# Editing a minibinder against an ASCH domain-containing protein

The target was an ASCH domain-containing protein from Candidatus Saccharibacteria.

Target sequence: MTKKHIWRIKRIYFDQLKSGKKTLEIRVGYPQIKKAQKGDIITFENYGFNEFDVKDVRIYQTIAEMLDAEGVEKVLPGLTRGAALHTLQKIYPKDREKLGVYVLELIFRTNHSRPEKYKHA

Starting binder sequence: QPLTEEETVRELRREYREEFGAGGVPAAAFADTDDPAPLDAVDPDSPAGKALQELRLWLAENYDKLYYRNN

Structure prediction before any mutation:
């Protein structure tokens, strides 16, 4: 059964995901994150109506391993590998990285619209 | 005055708290931050996790109403 998840995300990463420049959202294996599965839907609470399909979930032991496998461009568009590694290690220090590095491949649902009662407000 | 998307969510959190109280929702949910980590770490099956989900559903349901009223 498809589950819907409502998460928080920083503005810059939301904009990148919505535009398609970024398709790979990086989290660590916190309890809420571990519930997300391929075929689920993610909504980001800060930015009005939005839905992203979870196309795949991939798990790595380290951020470095993940960047070697996935590359940088779809994770943190425009950064070098060194800058991307540094950025992610600041977000997820070693003690958080040990929870598992989760890659969620997300596709913005452009064919869904706001509820009818708000379309013409 | 028009509200940004972030200001809209901030206002909705304030309205929720005024109308319903914190109700067991983790304090980080009401903090003025877009950092996901404190909320990601909440056990979704705990009372706090369930209260958080109720807030998040309410925010999603009420966002467009407030945003388009002020823009």
């Amino acid at each position: 059964m498809t589950k819907k998840h409502i998460w928080r995300i920083k503005r810059i990463y939301f904009d990148q995901l919505k535009s398609g420049k970024k398709t790979l959202e990086i989290r660590v294996g916190y309890p809420q994150i571990k519930k997300a599965q391929k075929g689920d839907i993610i909504t980001f609470e800060n930015y009005g109506f939005n839905e992203f399909d979870v196309k795949d979930v991939r798990i790595y032991q380290t951020i470095a391993e993940m960047l070697d496998a996935e590359g940088v461009e779809k994770v943190l568009p425009g950064l070098t590998r060194g800058a991307a590694l540094h950025t992610l290690q600041k977000i997820y220090p070693k003690d958080r990285e040990k929870l598992g590095v989760y890659v969620l491949e997300l596709i913005f649902r452009t064919n869904h619209s706001r509820p009818e009662k708000y379309k013409h407000a | 005055q028009p509200l940004t998307e972030e200001e809209t969510v901030r206002e909705l959190r304030r309205e929720y708290r005024e109308e319903f109280g914190a109700g067991g929702v983790p304090a980080a949910a009401f903090a003025d931050t877009d950092d996901p980590a404190p909320l990601d770490a909440v056990d979704p099956d705990s009372p706090a996790g369930k209260a958080l989900q109720e807030l998040r559903l309410w925010l999603a349901e009420n966002y467009d109403k407030l945003y388009y009223r002020n823009n």

All structures and binding outcomes described here were computed, and none was measured.

## Trial 1: T33S and A37E

Binder T33, in a loop, grazed target R8, while A37, in helix 2, just reached target Y30. Together, T33S and A37E were predicted to strengthen binding, and this design became the parent.

S33 remained peripheral, but E37 hydrogen-bonded to target Y30, lay against Y30, Y92 and R96, and formed a salt bridge with R96. The hydrogen bond from binder D34 to the backbone of target R11 disappeared. Glutamate's reach and charge plausibly helped, although neither edit was tested alone.

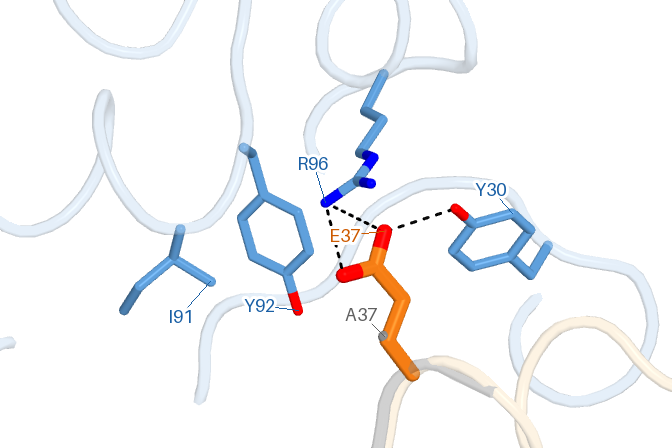
A37E, with the old side chain in gray, the new one in orange, and target Y30, I91, Y92 and R96 in blue. These views use one predicted model apiece and draw its polar contacts as dashes; the description keeps to bonds found in a majority of the models.

## Trial 2: D40W

D40W replaced a helix 2 aspartate that formed a salt bridge with target R27, rested against Y30 and I33, and shared a backbone hydrogen bond with Q32. The result was a large predicted loss.

The variant could not be placed reliably on the target. Tryptophan removed the charge pairing and was probably too bulky for the site.

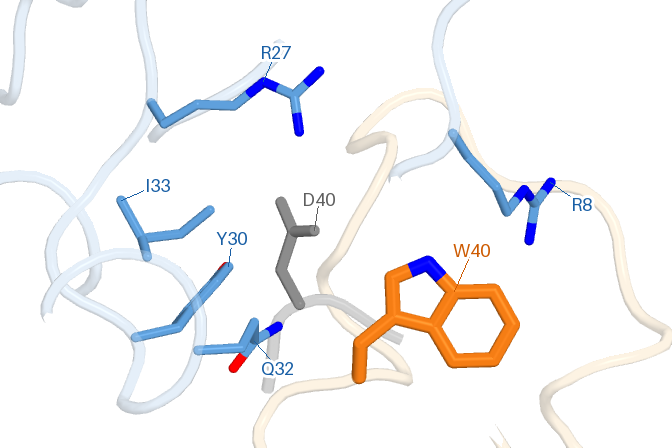
D40W with target R8, R27, Y30, Q32 and I33.

## Trial 3: P44E

The binder's loop residue P44 sat against target P31, Q32 and K35. Changing it to glutamate gave a poorer predicted binder.

E44 gained a salt bridge with target K35 and kept touching Q32, but left P31. A long, flexible side chain may have suited this spot less well than a compact one, despite the added charge pair.

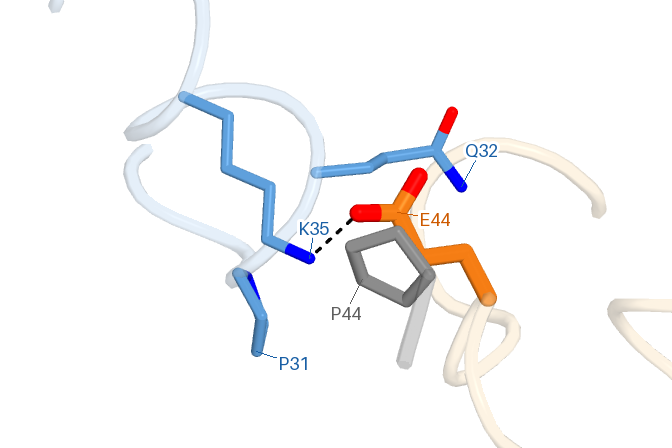
P44E beside target P31, Q32 and K35.

## Trial 4: S33A and D35T

S33A and D35T altered two binder loop residues that brushed target R8, with D35 also skimming target K10. The calculation disfavored the pair.

The backbone of A33 hydrogen-bonded to target R8, T35 stayed marginal, and binder D34 lost its salt bridge with target K10. Removing negative charge near two basic residues may have hurt, but the edits' effects could not be separated.

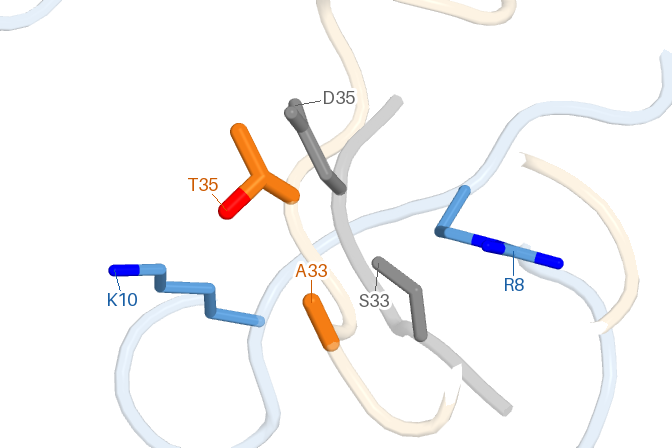
S33A and D35T near target R8 and K10.

## Trial 5: V9M and R13Y

In helix 1, binder V9 touched target N46, and R13 lay near the like charge of target R8. Combining V9M with R13Y was predicted to weaken binding greatly.

No dependable model of the complex emerged. Any relief of charge repulsion was apparently outweighed, perhaps by crowding from methionine or the tyrosine ring.

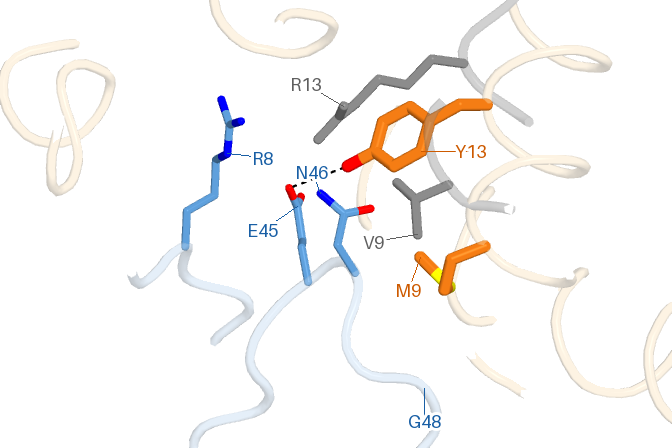
V9M and R13Y with target R8, E45, N46 and G48.

## Trial 6: L39F

L39F enlarged a helix 2 leucine that leaned on target R8. It produced a predicted loss.

F39 still met that arginine, and its backbone hydrogen-bonded to target Q32. However, binder A28 and A29 lost their backbone hydrogen bonds to R8, and binder R56 now lay near its like charge. The ring probably disturbed the way the loop held R8.

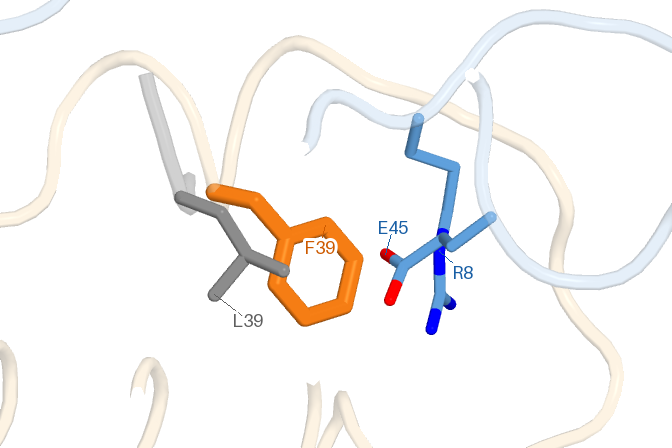
L39F next to target R8 and E45.

## Trial 7: P44T

P44T put threonine in place of the loop proline that contacted target P31, Q32 and K35. Predicted binding was essentially unchanged, so the parent was retained.

T44 touched target Q32 and hydrogen-bonded to K35. Like glutamate, it gave up P31, suggesting that compactness mattered more than that particular contact.

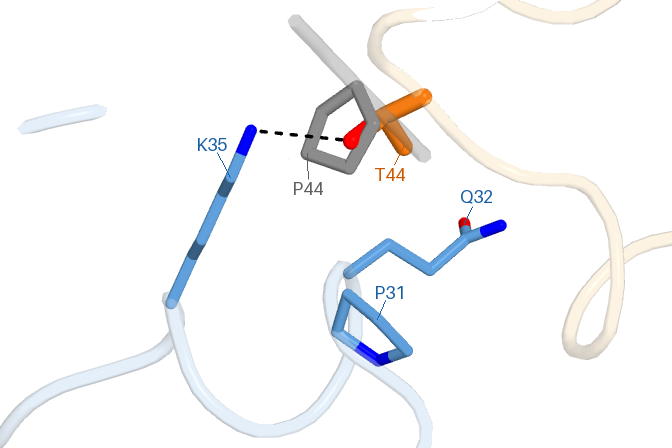
P44T with target P31, Q32 and K35.

## Trial 8: E19R

E19R reversed the charge of a helix 1 residue that had no lasting contact with the target. The calculation favored it, and it joined T33S and A37E in the parent.

R19 made no stable contact either. Elsewhere, binder D34 regained its hydrogen bond to the backbone of target R11, and the backbone of binder D35 bonded to target R8. The backbone bond to target Q32 passed from binder D40 to L39. The benefit may have been indirect, since contacts at the edited position did not explain it.

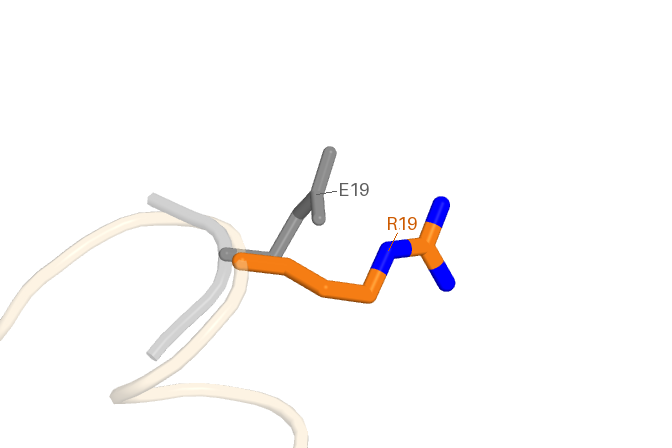
E19R, with no target residue near enough to be drawn.

## Trial 9: L39H and D40V

In helix 2, L39 touched target R8 and bonded through its backbone to Q32, while binder D40 paired with target R27 and contacted Y30 and I33. With L39H and D40V, the design was a far poorer predicted binder.

Its position on the target was uncertain. As with D40W, losing the aspartate was a plausible cause, though histidine may have contributed.

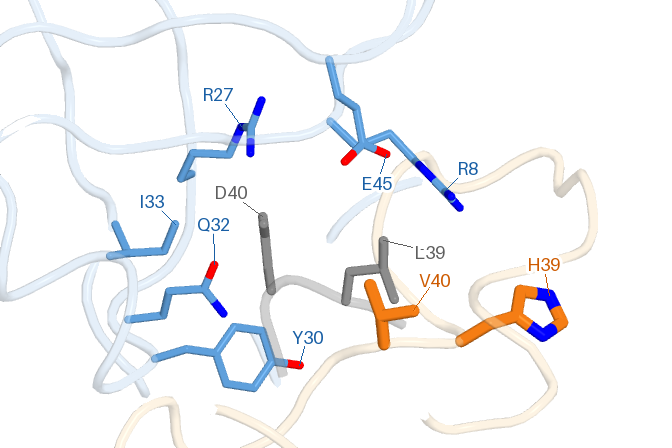
L39H and D40V laid onto the parent's pose, with target R8, R27, Y30, Q32, I33 and E45.

## Trial 10: A31M and R56K

A31M changed a loop residue with no steady target partner. R56K changed a helix 3 arginine that lay against target I6, hydrogen-bonded to its backbone and to Q32, and formed a salt bridge with E45. The pair was predicted to weaken binding.

M31 found no partner, and K56 kept the interactions with target I6 and Q32 but lost the salt bridge. Lysine's single amino group may have been unable to span all the partners of arginine's broader tip, though this trial alone could not assign the loss.

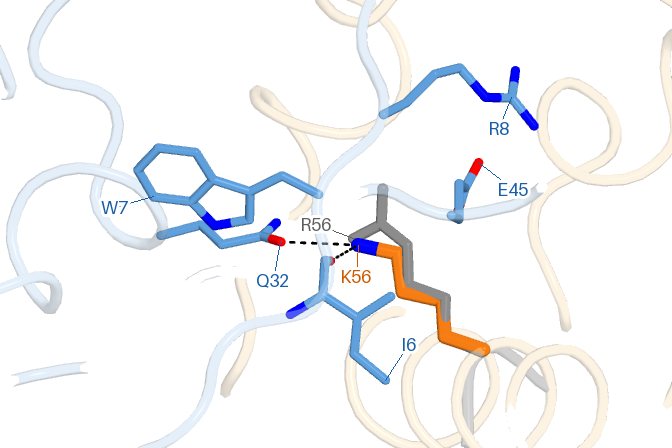
R56K among target I6, W7, R8, Q32 and E45.

## Trial 11: R56F

R56F substituted an aromatic ring for the binder arginine linking target I6, Q32 and E45. The calculation strongly disfavored it.

F56 rested against target I6 and E45 without hydrogen bonds or a salt bridge, and binder L57 lost touch with I6. Binder R13 paired with target E45 instead, apparently too little to replace the polar network.

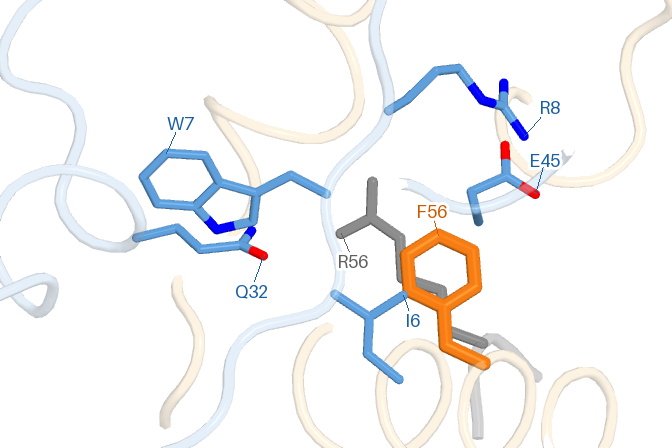
R56F with target I6, W7, R8, Q32 and E45.

## Trial 12: A31Y and P44F

A31Y and P44F introduced aromatic rings at two loop positions. Binder A31 had no persistent contact, whereas P44 met target P31, Q32 and K35. Predicted binding fell sharply.

Y31 stayed unengaged, F44 touched only target Q32, and binder R56 lost its hydrogen bond to Q32. This fitted a preference for compact residues at position 44, although the tyrosine could have shared the blame.

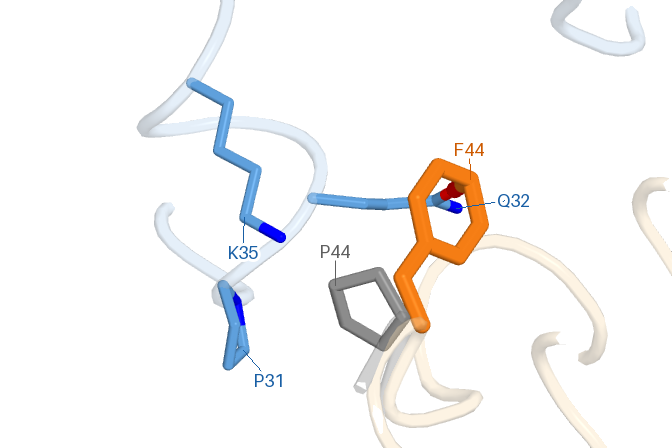
P44F alongside target P31, Q32 and K35.

## Trial 13: A31M

A31M was next made alone, at the loop alanine that lacked a regular target contact. It brought neither a predicted gain nor a loss and was not kept.

M31 did not engage the target, and binder D35 lost its backbone bond to target R8 at no evident cost. This pointed to R56K as the likely source of the loss in trial 10.

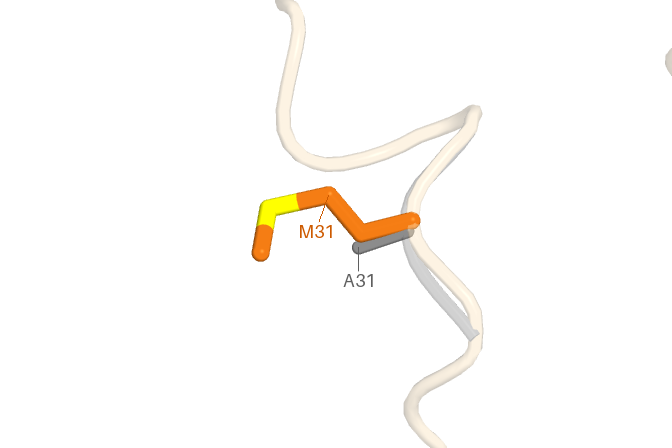
A31M, with no target residue within drawing distance.

## Trial 14: R56I

R56I placed a branched hydrophobic residue where the helix 3 arginine engaged target I6, Q32 and E45. A large predicted loss followed.

I56 retained only the contact with target I6, and binder R13 again took up E45. Lysine, which preserved the hydrogen bonds, had cost less than either nonpolar replacement, suggesting that this position needed polar interactions as well as packing.

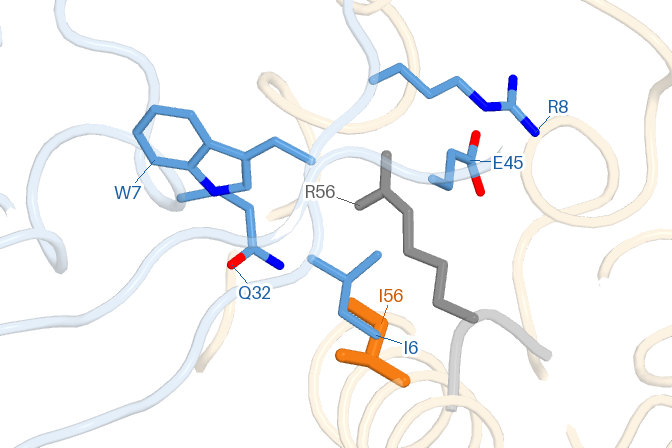
R56I amid target I6, W7, R8, Q32 and E45.

## Trial 15: A29W

The backbone of binder A29, in a loop, hydrogen-bonded to target R8. Exchanging it for tryptophan made a much poorer predicted binder.

W29 kept that bond and added packing and a hydrogen bond with target E45. Elsewhere, binder D35, D45 and R56 lost polar links to target R8, K35 and Q32, respectively. Accommodating the large ring probably shifted the wider interface.

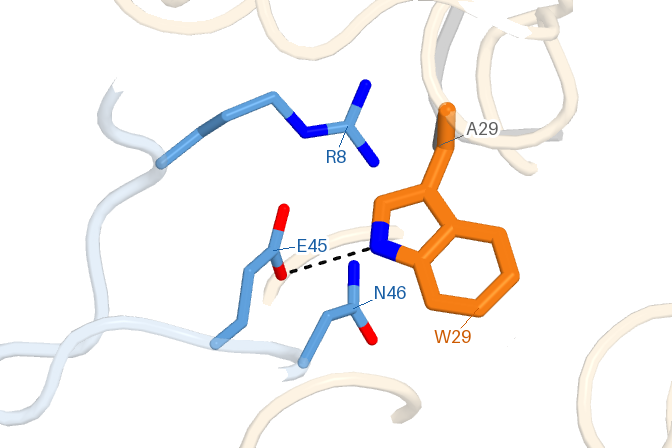
A29W near target R8, E45 and N46.

## Trial 16: K65I

K65I replaced a helix 3 lysine that only brushed target Y118. The calculation showed no clear preference, and the parent stayed.

I65 settled against the tyrosine, as a hydrophobic side chain might, while binder D34 lost its salt bridge with target K10. These changes may have been minor or may have offset each other.

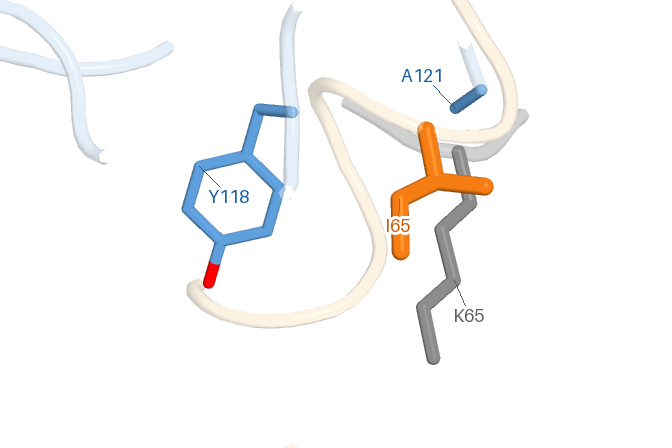
K65I beside target Y118 and A121.

## Trial 17: Y68Q

Binder Y68, in helix 3, lay against target R114 and hydrogen-bonded to it. Y68Q left predicted binding about level and was not carried forward.

Q68 had no sustained target contact, while binder E6 gained a salt bridge with target R11. The tyrosine's interactions therefore seemed dispensable, or at least replaceable.

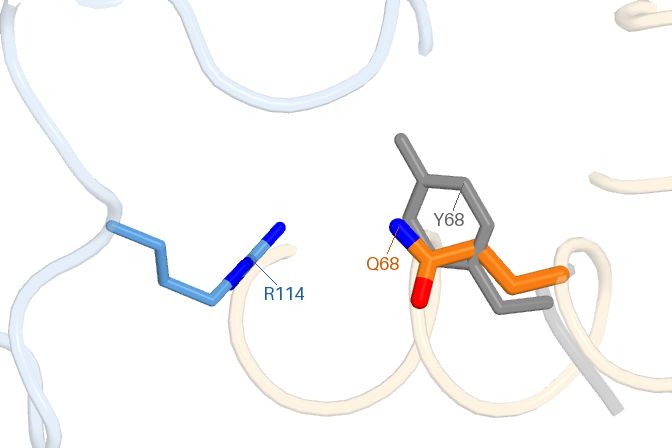
Y68Q with target R114.

## Trial 18: K65R

K65R preserved the positive charge of the helix 3 residue skimming target Y118. Predicted binding hardly moved, and the edit was set aside.

R65 touched the tyrosine just as lightly, although the backbone of binder E61 gained a hydrogen bond to it. Together with K65I, this suggested a tolerant position.

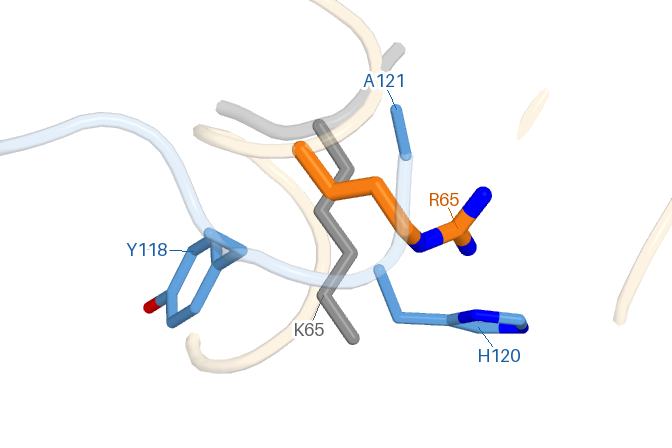
K65R near target Y118, H120 and A121.

## The best design

The parent from trial 8, carrying E19R, T33S and A37E, was the best design overall. It was a better predicted binder than the starting design, and its interface was modelled with confidence.

Final binder sequence: QPLTEEETVRELRREYRERFGAGGVPAAAFADSDDPEPLDAVDPDSPAGKALQELRLWLAENYDKLYYRNN

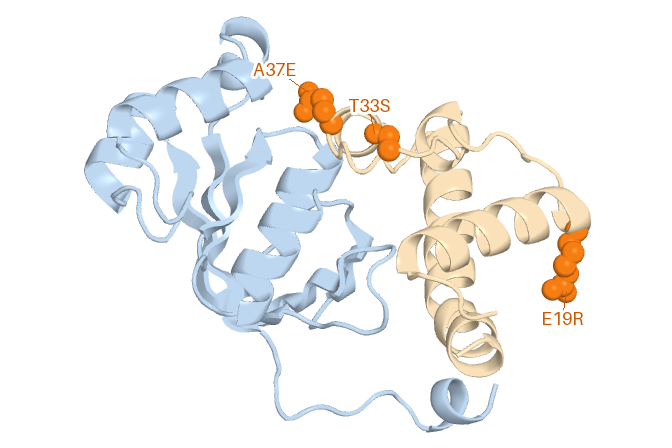
The whole final complex, with the target in pale blue, the binder in pale orange, and the side chains changed by E19R, T33S and A37E as orange spheres.

## What this target wants from a binder

The predictions favored acidic residues in helix 2 facing target arginines: D40 for R27, and E37, introduced alongside S33, for R96 and nearby Y30. They also favored arginine at binder position 56, where it linked target I6, Q32 and E45. Arginine was preferred to glutamate at binder position 19, for unclear reasons.

Around target R8, the calculation preferred binder A29 and L39 to larger aromatic residues, probably because they preserved the loop's backbone hydrogen bonds. Binder position 44 suited compact proline or threonine, while A31M and the edits at positions 65 and 68 made little difference.

The changes to avoid, by these predictions, were removing D40 or R56 and adding aromatic bulk at positions 29, 39, 40 and probably 44. The V9M and R13Y pair was also strongly disfavored. A new local contact did not guarantee a predicted gain, especially when established contacts were lost elsewhere.